# Shaping a minibinder against ribonuclease VapC

The binder covers a mostly helical surface of the Acidobacteriota ribonuclease VapC, where exposed aromatic and aliphatic side chains lie among charged ones. The binder is a 76-residue, three-helix protein.

Target sequence: MSVGRKPSVSSPVVLDTSAIVALLDEEPGADLVRSVIFNAAISAVTLAEAYSILSKRGQDGIAALSEIRFAIEHVIPFTEDQAETAGALRGPTKHAGLSLGDRACIALAIALGVELYTADRIWATLNLPCTIKLIR

Starting binder: NSSKEFEEKFKELKEILRELEEDKFNEELQIEFSDLAWELIKIGSRAGSEEMMERLKPVLNDFHELLKKARKEMEQ

The two are predicted to dock like this:
Amino acid sequence: MSVGRKPSVSSPVVLDTSAIVALLDEEPGADLVRSVIFNAAISAVTLAEAYSILSKRGQDGIAALSEIRFAIEHVIPFTEDQAETAGALRGPTKHAGLSLGDRACIALAIALGVELYTADRIWATLNLPCTIKLIR
Amino acid sequence: NSSKEFEEKFKELKEILRELEEDKFNEELQIEFSDLAWELIKIGSRAGSEEMMERLKPVLNDFHELLKKARKEMEQ
Repeated sequence: MSVGRKPSVSSPVVLDTSAIVALLDEEPGADLVRSVIFNAAISAVTLAEAYSILSKRGQDGIAALSEIRFAIEHVIPFTEDQAETAGALRGPTKHAGLSLGDRACIALAIALGVELYTADRIWATLNLPCTIKLIR
Repeated sequence: NSSKEFEEKFKELKEILRELEEDKFNEELQIEFSDLAWELIKIGSRAGSEEMMERLKPVLNDFHELLKKARKEMEQ
């Protein structure tokens, strides 16, 4: 009997900013993001980054923000425990240029114990304490 | 307004999709349902008129019926 590769619905996934942009801009990997977006969580910091990127796009950006907010039910606050984790990630990730926002996204995936979906290939090389799923 | 009614109705659809996913419903159909749901979100987010929202409601209702049939088949 078929057991799909996808875990049960009780296991959300985390999306980073590049995955969200890939979906909105129909970049390679958008199909994969679309297949998981209704069971996704994002950090409030990731949402802030998306707002910053999309604010430059006028009415198209407003529509895109509405699409994201409607599709993603779980926007997770950035907590003190997550801040501690993001701070600890600076050293191991400094050579790769990960921003505080990137580390906040990773901290959320670690806190939830779930996969993190990204378009950024270097994340898969960093031996992070969460599973990295490349969308492309 | 019709935009808010569309959004509320679509939230009900999302709950059904999550329930189907929880029961490990057929993966290919789940992907198709997710694609359809995303397209409806895009159309609804850009619809600026009552006329357009009224034209979308039958599509939303058909989608609801399809999901209910899929759920019933899973229950045996």

Initially, binder helices 1 and 2 lie against the target's Phe38 and Phe70, and binder Trp38 nestles among the target's Leu23, Leu24, Arg34, Glu67 and Ala71. All structures and binding effects here come from calculation rather than experiment. Each round changes the best design so far and is judged against it.

## Round 1

Lys11Tyr in helix 1 and Ala37Lys in helix 2 are together predicted to be deleterious. Binder Lys11 has no lasting target contact, whereas Ala37 rests against the target's Phe38. After the changes, the complex cannot be modelled reliably. A long, charged lysine may suit that aromatic neighbor poorly, but its effect is not isolated.

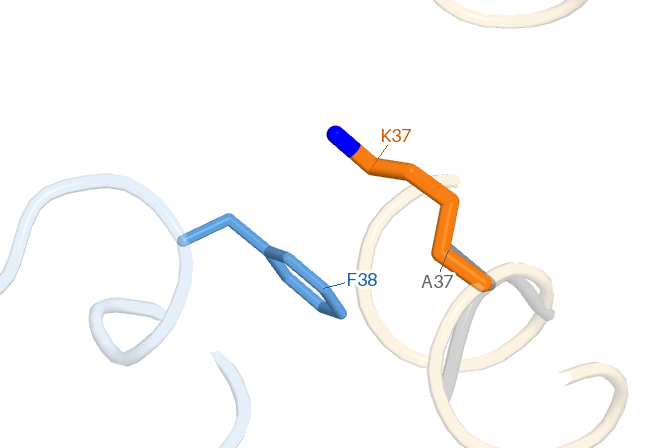
Ala37Lys beside target Phe38, with the old side chain gray, the new one orange and the target blue. Here and below, any dashes link polar atoms that lie close in one sampled model; the discussion ignores those that don't recur across predictions.

## Round 2

Ser45Arg, in helix 2, is predicted to be strongly beneficial. Serine only grazes the target's Ala63, Ser66 and Glu67; arginine lies along the latter two and hydrogen-bonds to Ser66. Its reach and positive charge probably suit this polar, acidic patch. The binder also repositions, giving up helix 1 contacts while helix 2 gains the target's Val9 and Ser35. Arg45 is carried forward.

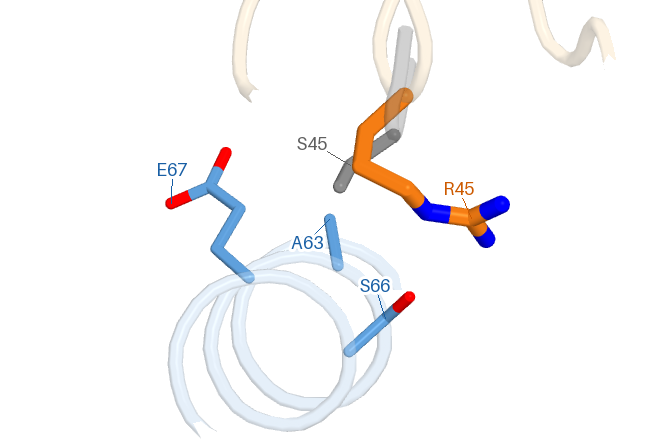
Ser45Arg with target Ala63, Ser66 and Glu67.

## Round 3

For Lys57Arg, in helix 3, the predicted effect is strongly deleterious. Lysine brushes the target's Phe70, but arginine finds no stable partner. The binder moves, restoring helix 1 contacts and losing those with target Val9 and Ser35. Why so conservative a change moves it is unclear.

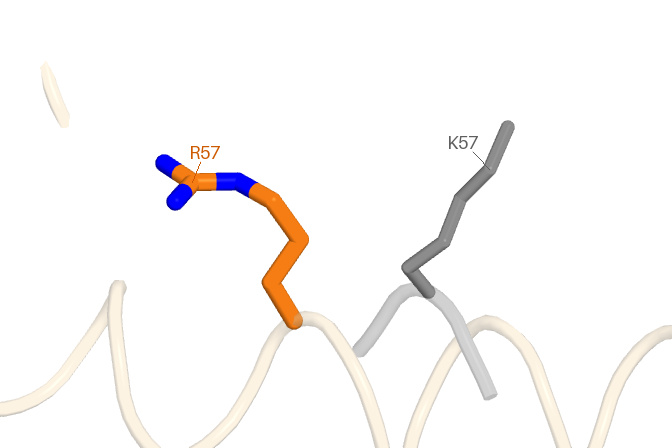
Lys57Arg, with the old binder superposed on the new pose and no target residue near enough to draw.

## Round 4

Met53Phe, Lys57Arg and Arg71Asp, all in helix 3, are predicted to be beneficial as a set. Binder Phe53 keeps methionine's contact with the target's Phe70, and Arg57 now lies against that residue and hydrogen-bonds to its backbone. Asp71 trades arginine's contacts with target Ser10 and Pro12 for a salt bridge to Arg5 and a hydrogen bond to Ser11. All three are kept; the value of Arg57 appears to depend on its companions.

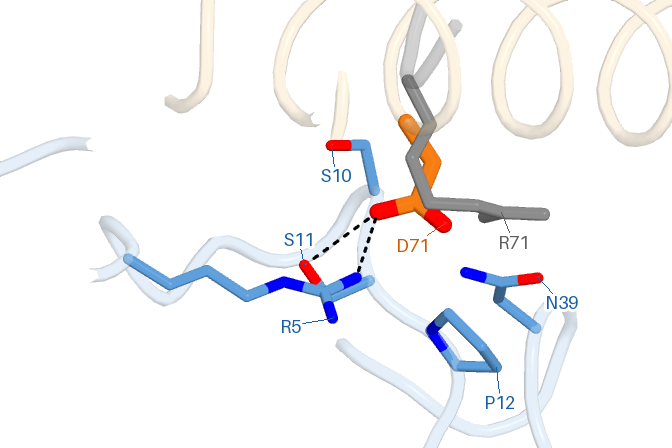
Arg71Asp with target Arg5, Ser10, Ser11, Pro12 and Asn39.

## Round 5

Pairing Arg57Asp with Leu60Gln in helix 3 is predicted to be deleterious. Aspartate still touches the target's Phe70 but loses the backbone hydrogen bond. Glutamine retains leucine's contacts with target Phe38 and Phe70 and bonds to the backbone of Phe70 and Ala71. Those bonds may not repay the cost of placing polar groups among aromatic rings.

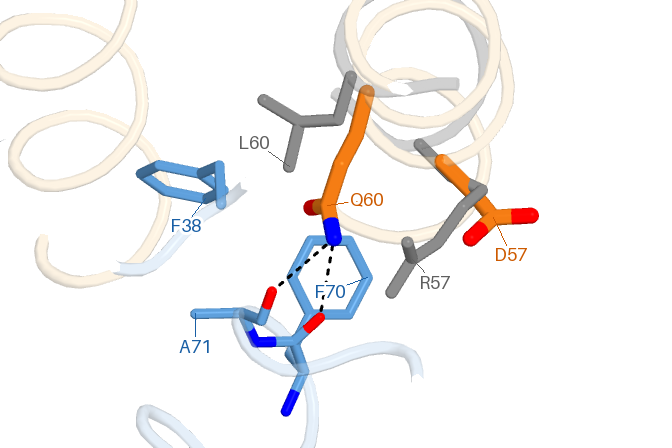
Leu60Gln and Arg57Asp with target Phe38, Phe70 and Ala71.

## Round 6

Arg57Ile is predicted to be strongly deleterious. This helix 3 position loses its hold on the target's Phe70, and contacts with target Ser35 and Ser11 weaken elsewhere. Isoleucine is shorter and has no side-chain hydrogen-bond donor, so hydrophobicity alone seems insufficient here.

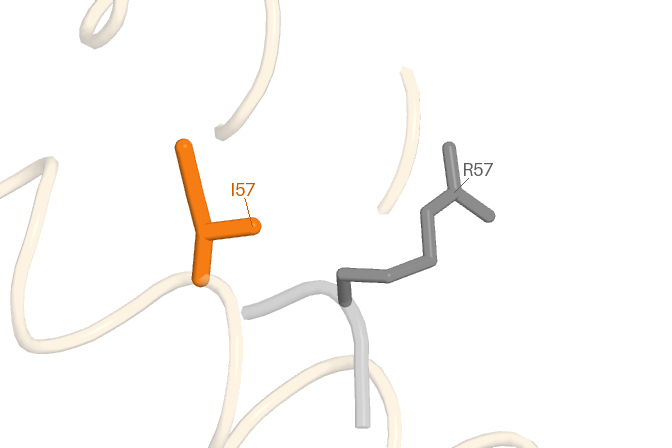
Arg57Ile, with the old binder overlaid on the new pose and no target residue close enough to show.

## Round 7

His64Phe, in helix 3, is predicted to be deleterious. Both rings touch the target's His74, but phenylalanine cannot keep histidine's hydrogen bond to target Glu73, a plausible cause in this setting.

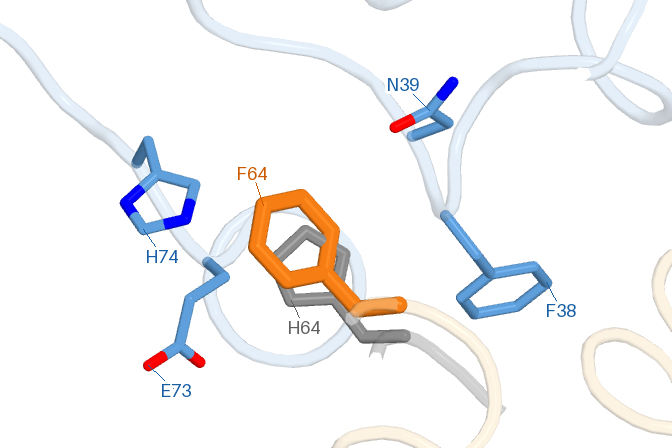
His64Phe with target Phe38, Asn39, Glu73 and His74.

## Round 8

The prediction for Arg57Ala with Asp71Ser, both in helix 3, is strongly deleterious. Alanine touches the target's Phe70 without bonding to its backbone. Serine gives up aspartate's links to target Arg5 and Ser11 and only skims Ser10. The binder shifts, perhaps because both polar anchors are gone.

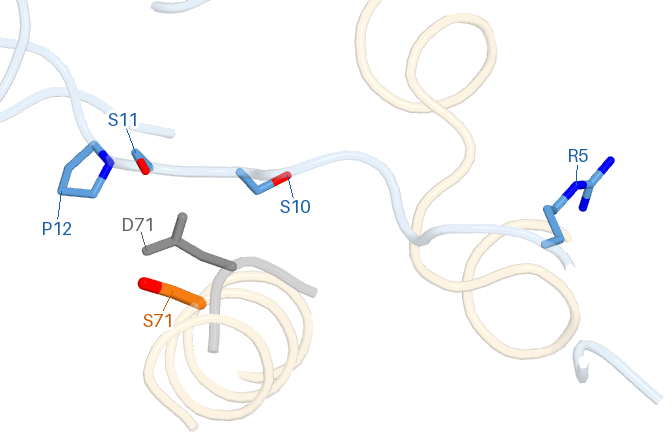
Asp71Ser with target Arg5, Ser10, Ser11 and Pro12.

## Round 9

Phe63Tyr and Glu75Gln, in helix 3, are jointly predicted to be beneficial. Tyrosine preserves the aromatic contact with the target's Phe38. Glutamine loses a salt bridge to target Arg5 and just grazes Met1, while binder His64 loses its bond to target Glu73. The contacts do not explain the gain. Both changes are carried forward.

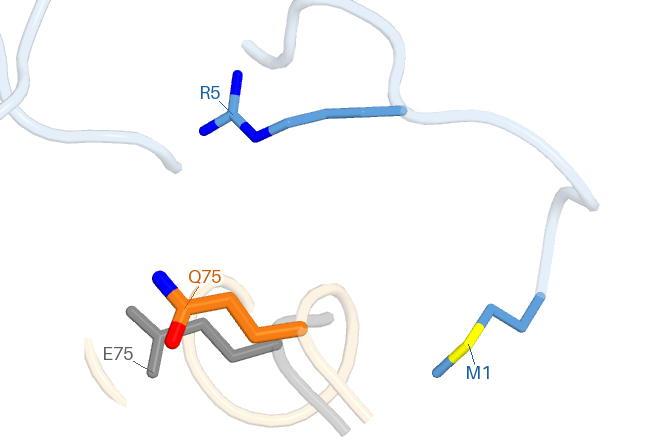
Glu75Gln with target Met1 and Arg5.

## Round 10

Ser2Leu, at the start of helix 1, is predicted to be neutral and is not kept. Neither side chain engages the target. Elsewhere, binder Arg45 exchanges its contact with target Ser66 for a salt bridge to Glu67.

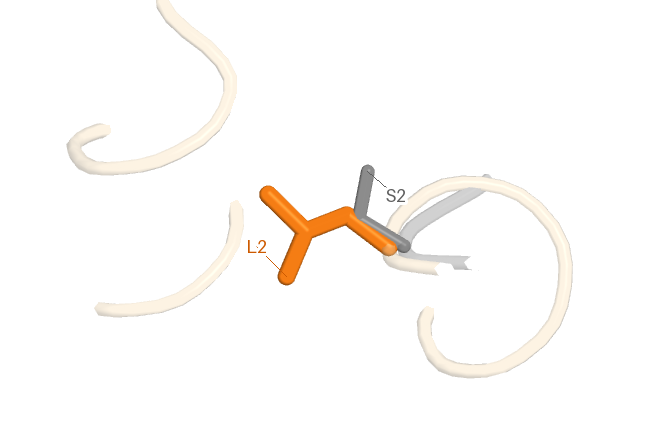
Ser2Leu, with no target residue close enough to draw.

## Round 11

Glu27Lys in helix 2, with Asp71Glu and Glu73Asp in helix 3, is predicted to be deleterious. Lysine loses glutamate's contact with the target's Val9. Glu71 keeps the negative charge but loses the hydrogen bond to target Ser11, only brushing Val9 and Pro12, so length may matter there. Binder position 73 stays out of contact.

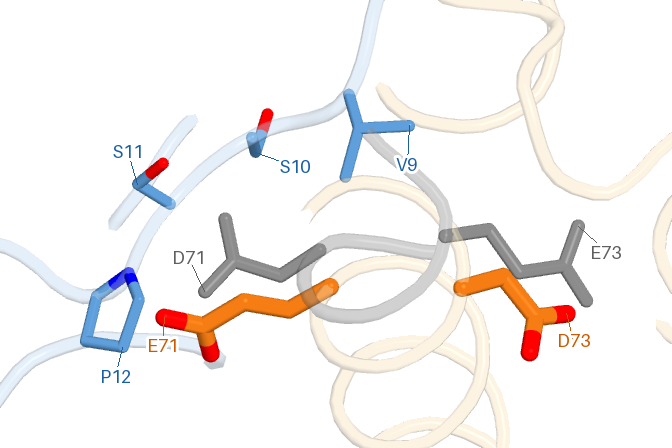
Asp71Glu and Glu73Asp with target Val9, Ser10, Ser11 and Pro12.

## Round 12

Together, Ala37Tyr in helix 2 and His64Leu in helix 3 are predicted to be strongly deleterious. Tyrosine still meets the target's Phe38, and leucine contacts it too, abandoning histidine's partners, target Asn39 and His74. The binder moves and loses its bond to the target's Ser35 backbone. Crowding around target Phe38 is a possible cause.

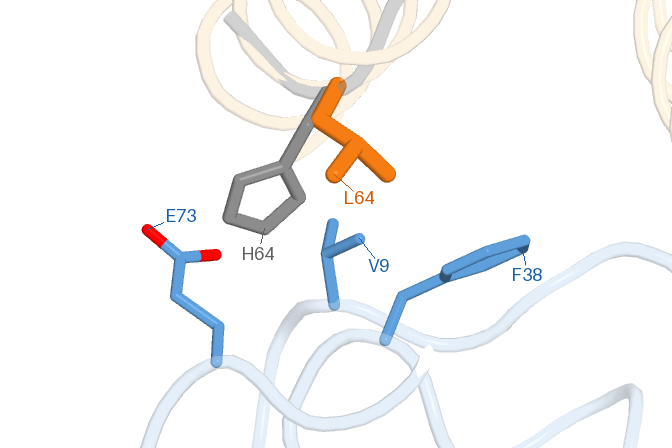
His64Leu with target Val9, Phe38 and Glu73, the old binder superposed on the new pose.

## Round 13

Lys42Gln in helix 2, plus Arg57Val and Leu67Pro in helix 3, is predicted to be strongly deleterious. Glutamine loses the salt bridge to the target's Glu67, and valine touches target Phe70 without the backbone bond. Proline loses leucine's contacts with target Ser10 and Asn39 and, lacking an amide hydrogen, may distort the helix.

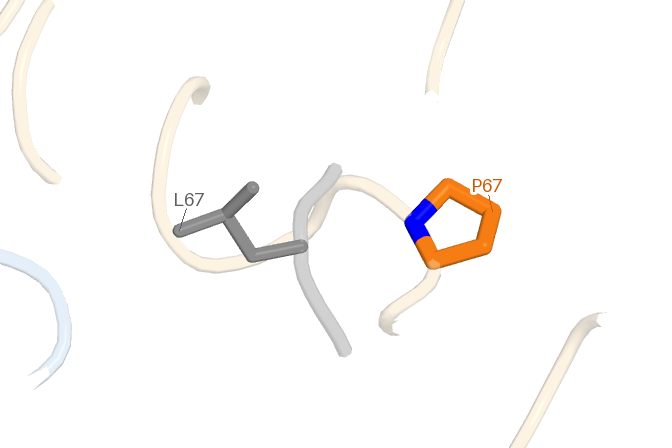
Leu67Pro, with the old binder overlaid on the new pose and no target residue within drawing range.

## Round 14

Leu56Val and Tyr63Phe in helix 3, with Gln76Tyr at the binder's tail, are predicted to be deleterious. Position 56 still touches the target's Phe70, position 63 still touches target Phe38, and position 76 remains free. Valine's smaller size and weaker helix preference may matter, but the contacts offer no clear explanation.

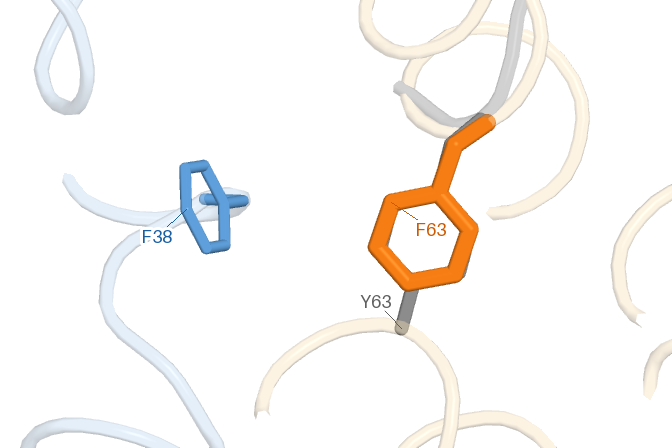
Tyr63Phe beside target Phe38.

## Round 15

Combining Ser34Trp in helix 2 with Phe53Val and Asp71Arg in helix 3 is predicted to be strongly deleterious. No dependable binding arrangement emerges. Beforehand, binder Ser34 bonds to the target's Ser35 backbone beside Phe38, Phe53 touches target Phe70, and Asp71 bonds to target Ser11. Added bulk, a lost ring and a reversed charge could each contribute.

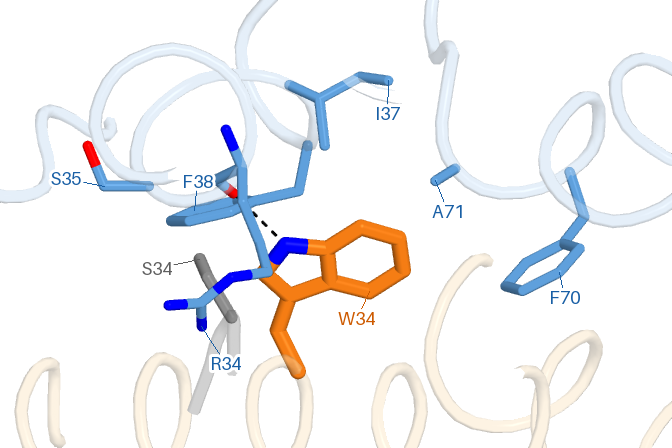
Ser34Trp with target Arg34, Ser35, Ile37, Phe38, Phe70 and Ala71.

## Round 16

Phe25Leu, in a loop, and Leu67Glu, in helix 3, have a predicted effect that is strongly deleterious. Position 25 has no lasting target contact either way. Glutamate keeps leucine's contact with the target's Asn39 but loses Ser10, and binder Asp71 detaches from target Ser11. Charge may be unwelcome at position 67, although losing Phe25 could also disturb the binder's fold.

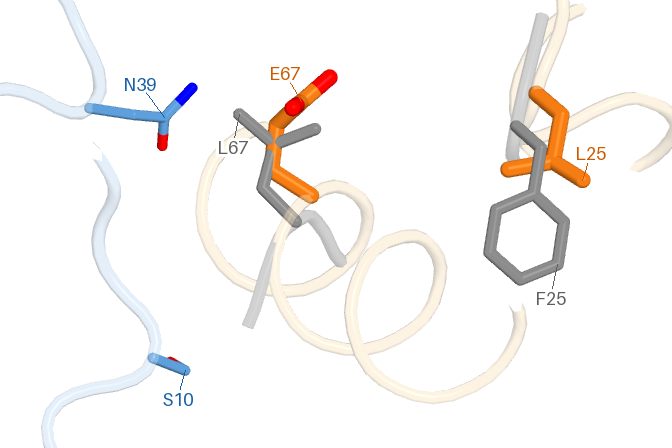
Leu67Glu and Phe25Leu with target Ser10 and Asn39.

## Round 17

His64Phe, repeated in helix 3 of the updated binder, is predicted to be neutral and is not kept. The ring exchanges the target's Asn39 and His74 for Phe38 and Glu73. Unlike in round 7, histidine has no bond to target Glu73 to lose, which may explain the milder result.

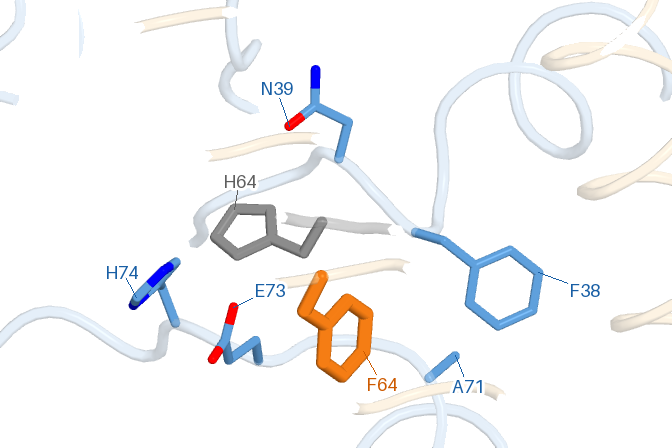
His64Phe with target Phe38, Asn39, Ala71, Glu73 and His74.

## Round 18

His64Phe with Met74Ala, both in helix 3, is predicted to be beneficial. Phenylalanine again moves to the target's Phe38 and Glu73. Methionine rests on target Ser8, whereas alanine only skims Lys6 and Ser8, and binder Arg45 gains a salt bridge to target Glu67. Comparison with round 17 credits Met74Ala, at least alongside Phe64; a smaller side chain may let the helix settle against the target's loop. Both changes are kept.

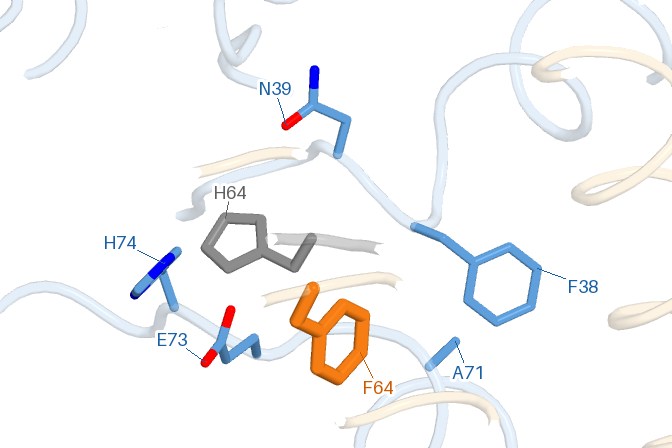
His64Phe with target Phe38, Asn39, Ala71, Glu73 and His74.

## The final design

Round 18 gives the best design overall, predicted to be far better than the start and with a confidently modelled interface. It carries Ser45Arg, Met53Phe, Lys57Arg, Phe63Tyr, His64Phe, Arg71Asp, Met74Ala and Glu75Gln.

Final binder: NSSKEFEEKFKELKEILRELEEDKFNEELQIEFSDLAWELIKIGRRAGSEEMFERLRPVLNDYFELLKKADKEAQQ

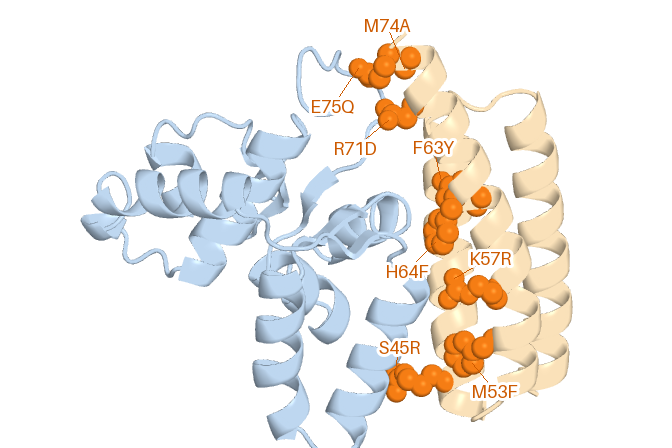
The final complex, with the target pale blue, the binder pale orange and the changed side chains as orange spheres.

## What this target wants

The predictions favor a largely nonpolar cover over the target's Phe38 and Phe70, supplied by binder Ala37, Trp38, Ile41, Phe53, Leu56, Leu60, Tyr63 and Phe64. Trp38 also reaches the target's Leu23 and Leu24, although it is never varied.

Around this core, they favor polar side chains of suitable reach. Binder Arg45, near target Glu67, gives the clearest single gain. Arg57 bonds to the target's Phe70 backbone and, once Phe53 and Asp71 are present, outperforms isoleucine. Binder Asp35, Lys68 and Asp71 pair with target Arg34, Glu73 and Arg5, respectively, and alanine suits position 74 alongside Phe64.

The predictions disfavor designs with bulk at binder positions 34 or 37, glutamine at 60, proline or glutamate at 67, or a replacement for Asp71. These warnings come from combined changes, so each is tentative.